Q: The target is a bacterial Sel1 repeat family protein, and the binder is a 91-residue minibinder.

Target: MLDEQQMTLASGIAAFESKQFSRALQLLTPHAQIGNPDAQHRLAVMCQNGLGQVRNEASAYRWMKYAADQDHGLALHALGYMYLDGDCTNPDDQKAAACFEKAVNLGLEGSMLALAQMYQQGRGVVQDSNKARLLYVQAGFDPAELISRI

Starting design: SKEEKELKFAKFGLNRVLGKELVPDISDIKTLEDIIKIIVDIHESGLVELAIKAFSDASKMSKSFVEKFEKEEPELYEELKKGAEEEAKKQ

Modelled complex:
Amino acid sequence: MLDEQQMTLASGIAAFESKQFSRALQLLTPHAQIGNPDAQHRLAVMCQNGLGQVRNEASAYRWMKYAADQDHGLALHALGYMYLDGDCTNPDDQKAAACFEKAVNLGLEGSMLALAQMYQQGRGVVQDSNKARLLYVQAGFDPAELISRI
Amino acid sequence: SKEEKELKFAKFGLNRVLGKELVPDISDIKTLEDIIKIIVDIHESGLVELAIKAFSDASKMSKSFVEKFEKEEPELYEELKKGAEEEAKKQ
């Protein structure tokens, strides 16, 4: 029983990585239902993009939020963009910034860039060019060079 | 170097795909060709709209990426360019 569950999770992740999405969906769904955040995140991606199933916005948002609520870093990053772009949910700049902030605290460089842009523009946060510069530096960028391109 | 800067800015264009676990580890991205291959792979996986967004984001950040993409994948380049232009018209 335990070995079989561990094997099906690993097989589901491997199927996802090799783009066998119908198989990944079958193997990962039970694990997502019992709370595995790696399975929940991958199901969210498959629902969001119609991989192995028809695109389902409500399910995509729900699975991504479940994973993000467990501090899954890539799910927080993806949920941030869902709120920012209004993808699978109503746009909400304040919730987007909150998601990216949590992902920044987990060390995700992509979220540092996203949050920096939000501070640069005053989007979902009070505009603050100094906070934006600090986040760009934290992500490994020269703020002067980056800003000249955006 | 200039080449390293162009790579770094083109990587910024992949920000929307990082949260989907559909690409290799970003630390494994060493060249502009690697970014092109990632976008090709996204497109071949049937994720045409995502490929258009990633292409458009990277193109805004790096002219070297655009020049190299057109040279290495001319047919896909024209498809993604048209898609990016159609997205721009909707805004």
């Amino acid at each position: 029983m335990l070995d079989e569950q561990q094997m099906t999770l690993a097989s589901g992740i491997a199927a996802f990585e090799s783009k066998q999405f119908s198989r990944a969906l079958q193997l990962l769904t039970p694990h997502a239902q019992i709370g595995n955040p790696d399975a929940q995140h991958r199901l969210a991606v498959m629902c969001q993009n119609g991989l192995g199933q028809v695109r389902n916005e409500a399910s995509a948002y729900r699975w991504m939020k479940y994973a993000a609520d467990q501090d899954h870093g890539l799910a927080l990053h993806a949920l941030g963009y869902m709120y920012l772009d209004g993808d699978c949910t109503n746009p909400d700049d304040q919730k987007a910034a909150a998601c990216f902030e949590k992902a920044v605290n987990l060390g995700l460089e992509g979220s540092m860039l996203a949050l920096a842009q939000m501070y640069q523009q005053g989007r979902g946060v009070v505009q603050d060019s100094n906070k934006a510069r600090l986040l760009y530096v934290q992500a490994g960028f020269d703020p002067a060079e980056l800003i000249s391109r955006i | 170097s200039k080449e390293e800067k162009e790579l770094k800015f083109a990587k910024f264009g992949l920000n929307r795909v990082l949260g989907k676990e559909l690409v290799p580890d970003i630390s494994d991205i060493k060249t502009l060709e690697d970014i092109i291959k990632i976008i090709v792979d996204i497109h071949e996986s049937g994720l045409v709209e995502l490929a258009i967004k990633a292409f458009s984001d990277a193109s805004k950040m790096s002219k070297s990426f655009v020049e190299k993409f057109e040279k290495e994948e001319p047919e896909l380049y024209e498809e993604l360019k048209k898609g990016a232009e159609e997205e721009a018209k909707k805004q």

What is the site like?

A: It is mostly helical, with target residues Leu74, Tyr81, Leu113, Phe141 and Leu146 among charged ones such as Lys19, Asp85, Glu145 and Arg149. All structures and binding effects here are computed, not measured.

Q: The first round puts histidine in place of Lys5, which pairs with target Glu145, and valine in place of Phe12, which touches target Leu113, Gln117 and Leu146. Is predicted binding lost?

A: No, it's preserved. His5 still touches Glu145, without the salt bridge, and Val12 keeps only Leu113. The contacts don't explain this tolerance. The starting sequence remains the working design.

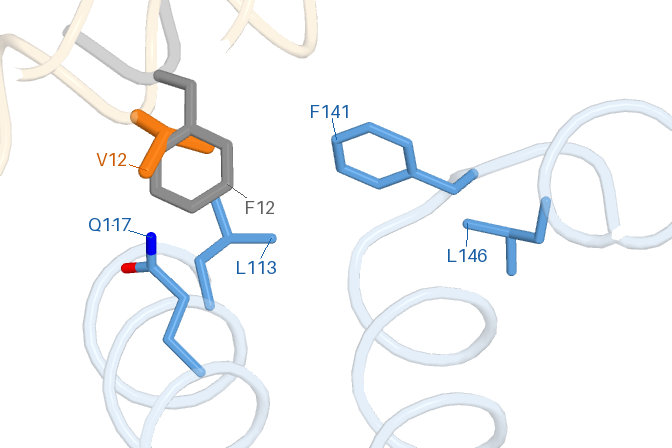
Valine (orange) in place of Phe12 (gray), with target Leu113, Gln117, Phe141 and Leu146 in blue. Throughout, dashed lines are the polar contacts of just the one model drawn; the text counts only contacts that most of the models share.

Q: Binder Arg16 lies against target Tyr81 and forms a salt bridge with Asp85. Will the target be bound less tightly with isoleucine in its place?

A: No, about equally tightly in the prediction. Ile16 keeps the Tyr81 contact, and binder Leu18 meets target Leu74 and His77, perhaps offsetting the lost bridge. Arginine stays.

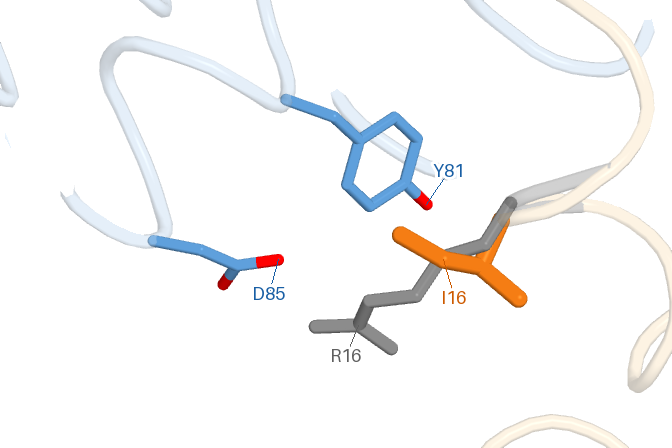
Isoleucine in place of Arg16, with target Tyr81 and Asp85.

Q: Claim: with leucine in place of that same Arg16, the variant and the working design bind about equally. True or false?

A: True, as modelled. Leu16 only grazes target Tyr81 and Gln117, suggesting that the salt bridge is dispensable here. The substitution is not kept.

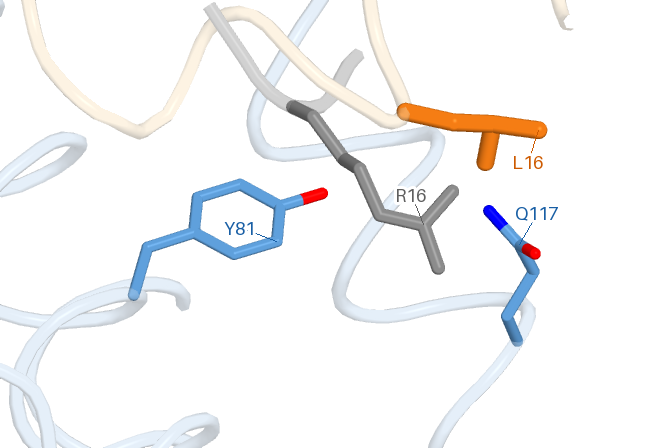
Leucine in place of Arg16, with target Tyr81 and Gln117 and the old binder overlaid on the new pose.

Q: Binder Phe9 rests against target Phe141, Glu145, Leu146 and Arg149. Is binding lost with leucine in its place?

A: No, predicted binding holds. Leu9 still reaches Phe141 and Arg149, so a smaller hydrophobic side chain seems to suffice. Phenylalanine stays.

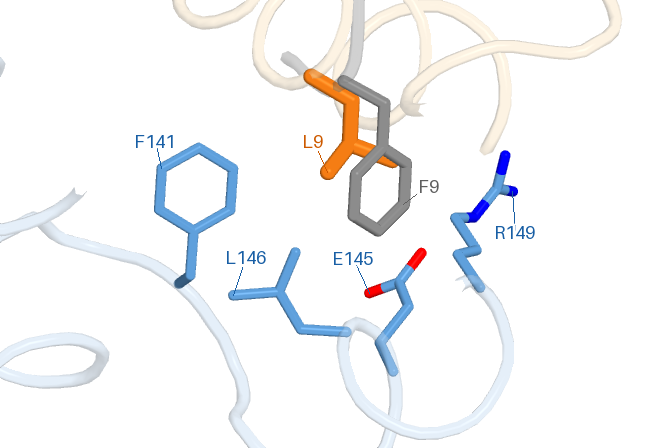
Leucine in place of Phe9, with target Phe141, Glu145, Leu146 and Arg149.

Q: Binder Asn15 hydrogen-bonds to target His77, Tyr81 and the Gly110 backbone. Will the target be bound less tightly with tyrosine in its place?

A: Yes, far less tightly, by prediction. No reliable pose emerges, but the ring is probably too bulky for a spot that suits a small amide. Asparagine stays.

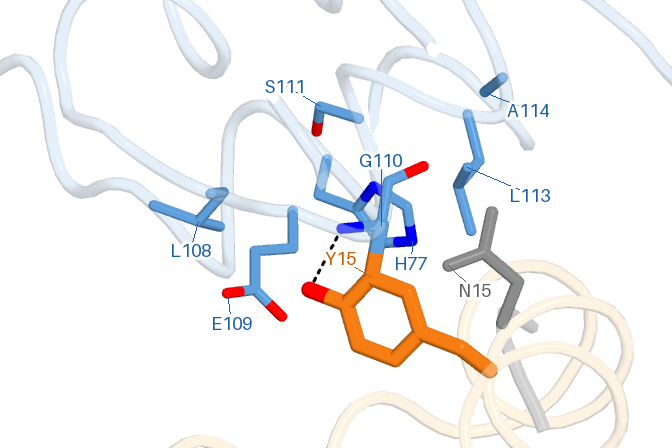
Tyrosine in place of Asn15, with target His77, Gly110 and Leu113.

Q: Next come glutamate in place of Phe9, on target Phe141 and its neighbours, and tryptophan in place of Ser45, which hydrogen-bonds to target Lys19. Claim: binding is about equal. True or false?

A: False; the variant is predicted to bind worse and is dropped. Glu9 pairs with target Arg149 but sits near the like-charged Glu145, while Trp45 leans on Lys19. Repulsion and lost hydrophobic packing may contribute, though neither substitution is tested alone.

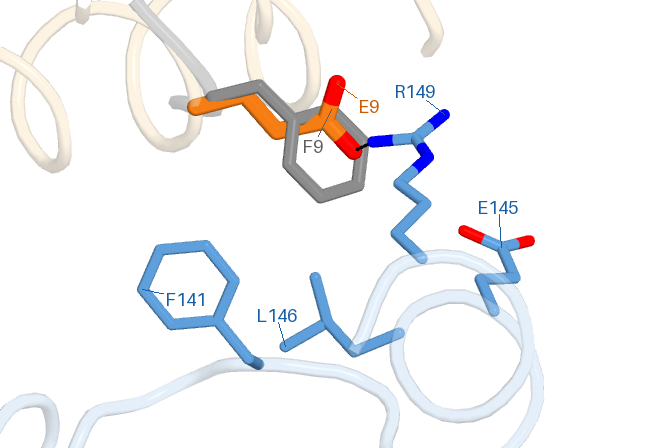
Glutamate in place of Phe9, with target Phe141, Glu145, Leu146 and Arg149.

Q: Is binding lost with alanine in place of Gly19, whose backbone hydrogen-bonds to target His41?

A: No, there is a large predicted gain. Ala19 nestles against target His77 and Ala78, and binder Glu21 now bonds to His41. The methyl group probably fills a gap and steadies the binder's first helix. This becomes the working design.

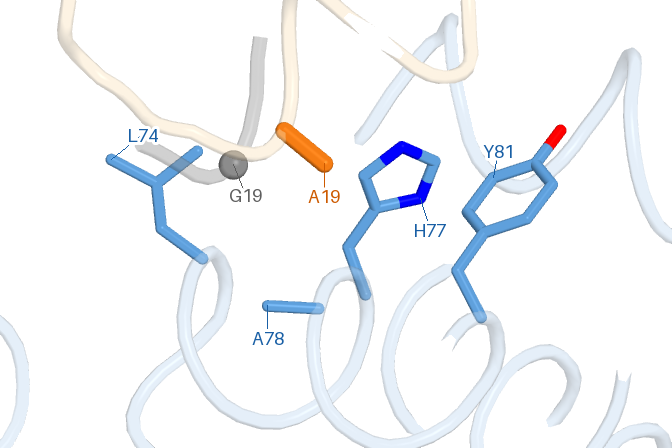
Alanine in place of Gly19, with target Leu74, His77, Ala78 and Tyr81.

Q: Now take methionine in place of Arg16, still on target Tyr81 and Asp85, and valine in place of Ile26, a loop residue brushing target Glu109. Will the target be bound less tightly?

A: Yes, predicted binding is far weaker, and both are discarded. With no trustworthy pose, the cause is unclear. The earlier tolerance at position 16 casts suspicion on Val26, but methionine or the combination could be responsible.

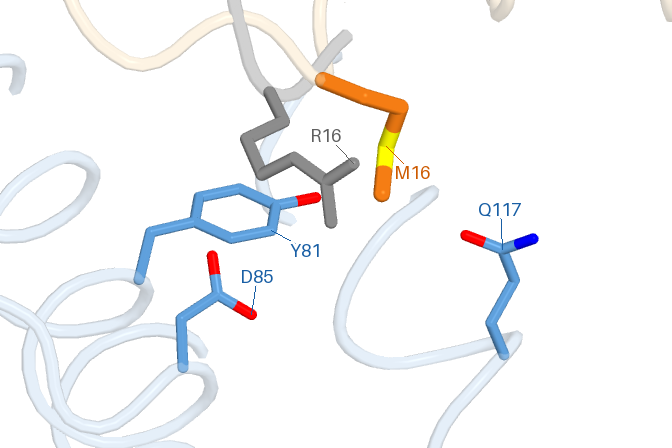
Methionine in place of Arg16, with target Tyr81, Asp85 and Gln117.

Q: Binder Glu21 touches target His41 and Leu74 and pairs with Arg42, while binder Leu22 touches target Phe21. Claim: valine in place of Glu21 with serine in place of Leu22 leaves binding about equal. True or false?

A: False; predicted binding improves, and both carry forward. Val21 skims target Val45, and Ser22 meets target Phe16. Binder Ala19 shifts to target Tyr81, and binder Lys20 and Asp25 reach target Asn49 and Leu108, respectively. The helix end and loop may settle better, but neither substitution can be credited alone.

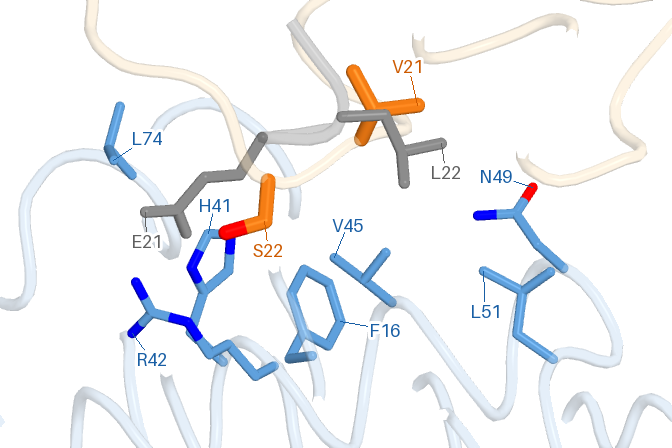
Valine in place of Glu21 and serine in place of Leu22, with target Phe16, His41, Arg42 and Val45.

Q: Is binding lost with tyrosine in place of Ser62, a loop residue just within reach of target Arg149?

A: Yes, computed binding declines. Tyr62 lies against Arg149, but binder Met61 loses target Ile150, so the ring may displace its neighbour. Serine stays.

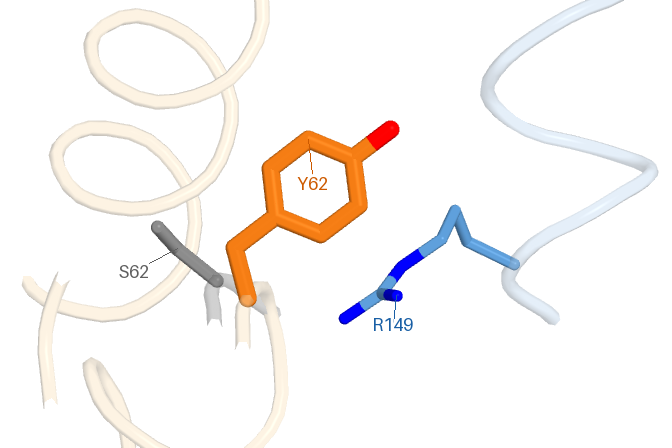
Tyrosine in place of Ser62, with target Arg149.

Q: This round combines leucine in place of Arg16, on target Tyr81 and Asp85, with glycine in place of Met61, which touches target Ile150 and bonds through its backbone to Arg149. Will the target be bound less tightly?

A: Yes, less tightly as modelled, so neither is kept. Leu16 retains only Tyr81, Gly61 retains only the backbone bond, and binder Phe12 loses target Leu146 and Ile150. Leucine alone is tolerated in the starting design, so glycine is the likelier cause, perhaps by removing packing and loosening the third helix.

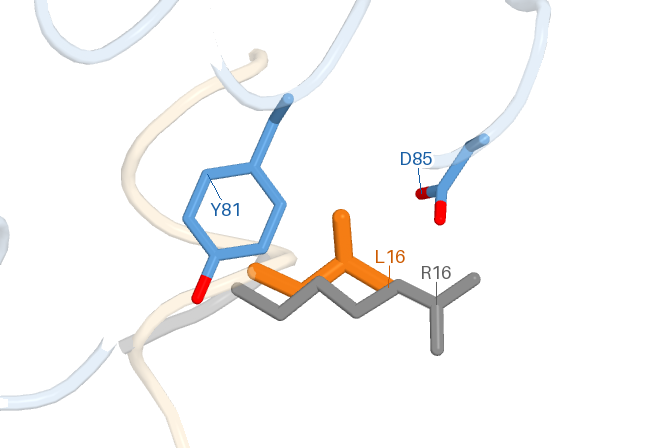
Leucine in place of Arg16, with target Tyr81 and Asp85.

Q: Claim: lysine in place of Pro24, a loop residue grazing target Leu74, leaves binding about equal. True or false?

A: False; the variant is predicted to bind better and becomes the working design. Lys24 also hardly meets Leu74, but binder Lys20 gains salt bridges to target Asp85 and Asp87, and binder Phe9 regains target Phe141, while contacts with target Phe16 and Phe21 slip. Removing proline may let the loop rearrange.

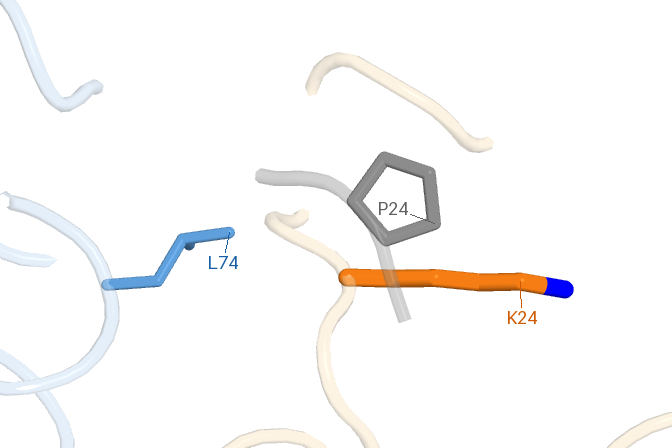
Lysine in place of Pro24, with target Leu74.

Q: Binder Lys8 touches target Phe141 and hydrogen-bonds to the Gly140 backbone. Is binding lost with asparagine in its place?

A: No, it's expected to hold. Asn8 keeps Phe141 without the hydrogen bond, which therefore seems to add little. Lysine stays.

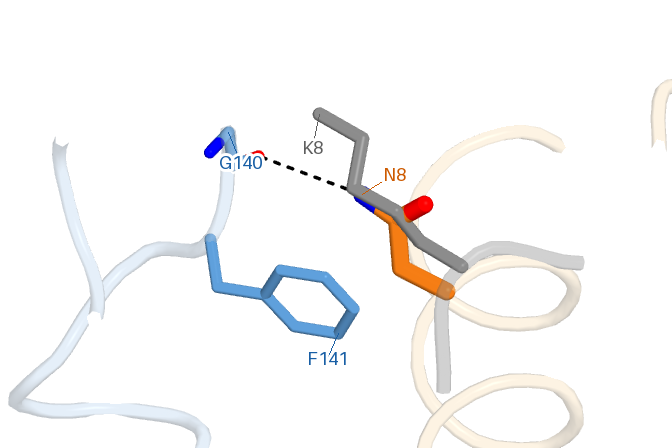
Asparagine in place of Lys8, with target Gly140 and Phe141.

Q: Will the target be bound less tightly with tryptophan in place of Asp25, which now hydrogen-bonds to the backbone of target Gly110?

A: Yes, less tightly in the prediction. Trp25 covers target Leu74, Gly107 and Leu108, but binder Ile26 loses target Glu109, Gly110 and Leu113. The large ring probably pries the loop away. Aspartate stays.

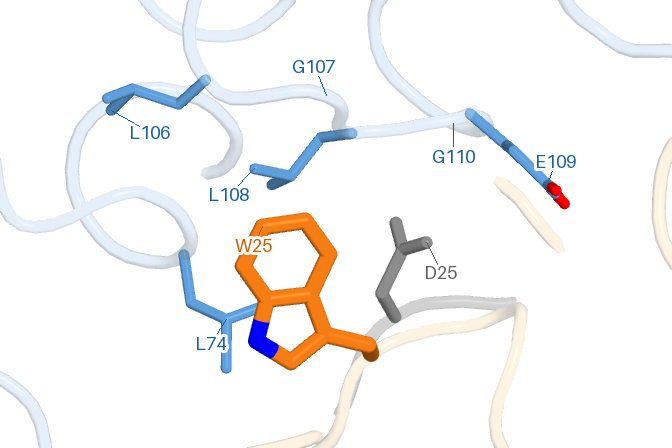
Tryptophan in place of Asp25, with target Leu74, Gly107, Leu108 and Gly110.

Q: Binder Asp41, in the second helix, forms a salt bridge with target Lys19. Claim: glycine in its place leaves binding about equal. True or false?

A: True, by prediction. Gly41 scarcely reaches Lys19, suggesting that this bridge matters little. The working design is unchanged.

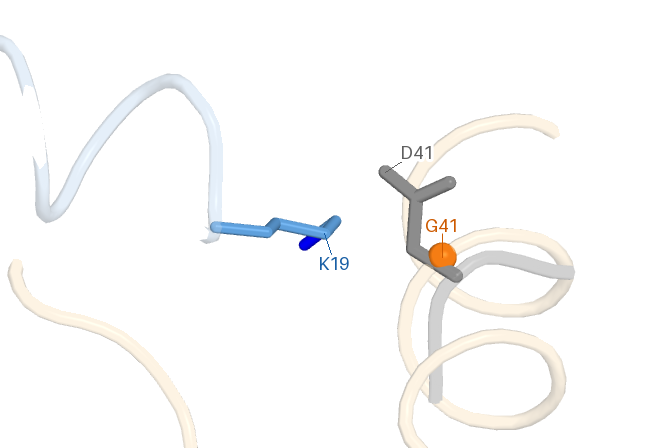
Glycine in place of Asp41, with target Lys19.

Q: Is binding lost with histidine in place of Asp25, bonded to target Gly110, and arginine in place of Ser27, which rests on target Glu109?

A: No, modelled binding is preserved. His25 meets target Leu74, and Arg27 brushes target Gly107 and Glu109. Binder Ile26 loses some packing, which the Leu74 contact may offset. Neither is adopted.

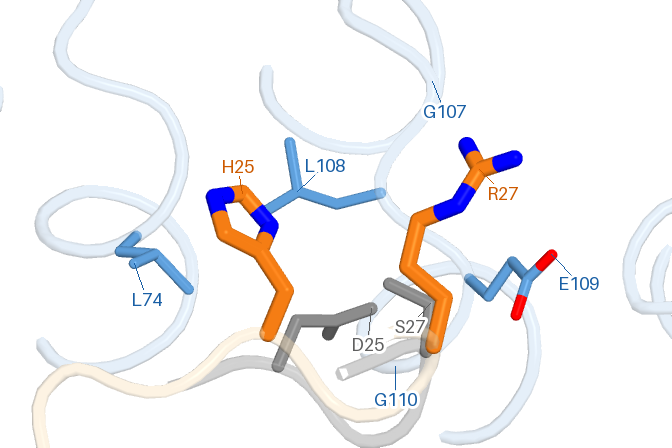
Histidine in place of Asp25 and arginine in place of Ser27, with target Leu74, Gly107, Glu109 and Gly110.

Q: Take tyrosine in place of Phe9, on target Phe141, Glu145, Leu146 and Arg149, and lysine in place of Asp25, bonded to target Gly110. Will the target be bound less tightly?

A: No, about equally tightly as computed. Tyr9 keeps those contacts and hydrogen-bonds to Glu145, while Lys25 trades Gly110 for target Leu74. Retaining the ring probably preserves the fit. Neither carries forward.

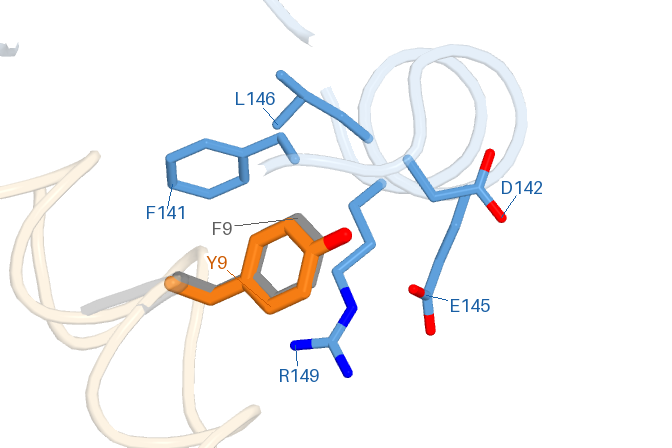
Tyrosine in place of Phe9, with target Phe141, Glu145, Leu146 and Arg149.

Q: Which design ranks best overall?

A: The one carrying Ala19, Val21, Ser22 and Lys24. It has a confidently modelled interface and is predicted to bind far better than the start.

Final design: SKEEKELKFAKFGLNRVLAKVSVKDISDIKTLEDIIKIIVDIHESGLVELAIKAFSDASKMSKSFVEKFEKEEPELYEELKKGAEEEAKKQ

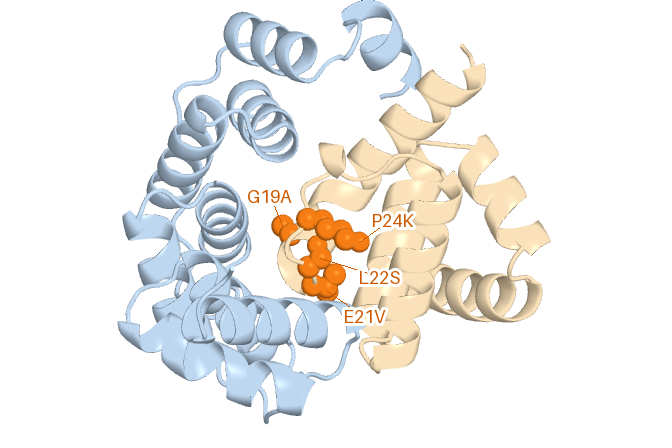
The whole final complex, with the target pale blue, the binder pale orange and side chains that differ from the start as orange spheres.

Q: What does this target want from a binder?

A: The predictions favor a first helix with a compact hydrogen-bonding asparagine at 15 and alanine over glycine at 19, both beside target Tyr81. Hydrophobic side chains at binder positions 9 and 12 cover target Leu113, Phe141 and Leu146, with some latitude in size. The salt bridges from binder positions 5, 16 and 41 each appear dispensable.

Beyond that, they favor Val21 with Ser22, and lysine over proline at 24, an arrangement in which binder Lys20 reaches target Asp85 and Asp87 and binder Ile26 lies on target Leu113. They disfavor tyrosine at 15 or 62 and tryptophan at 25. Glutamate at 9, valine at 26 and glycine at 61 are also suspect, though each appears only alongside another substitution.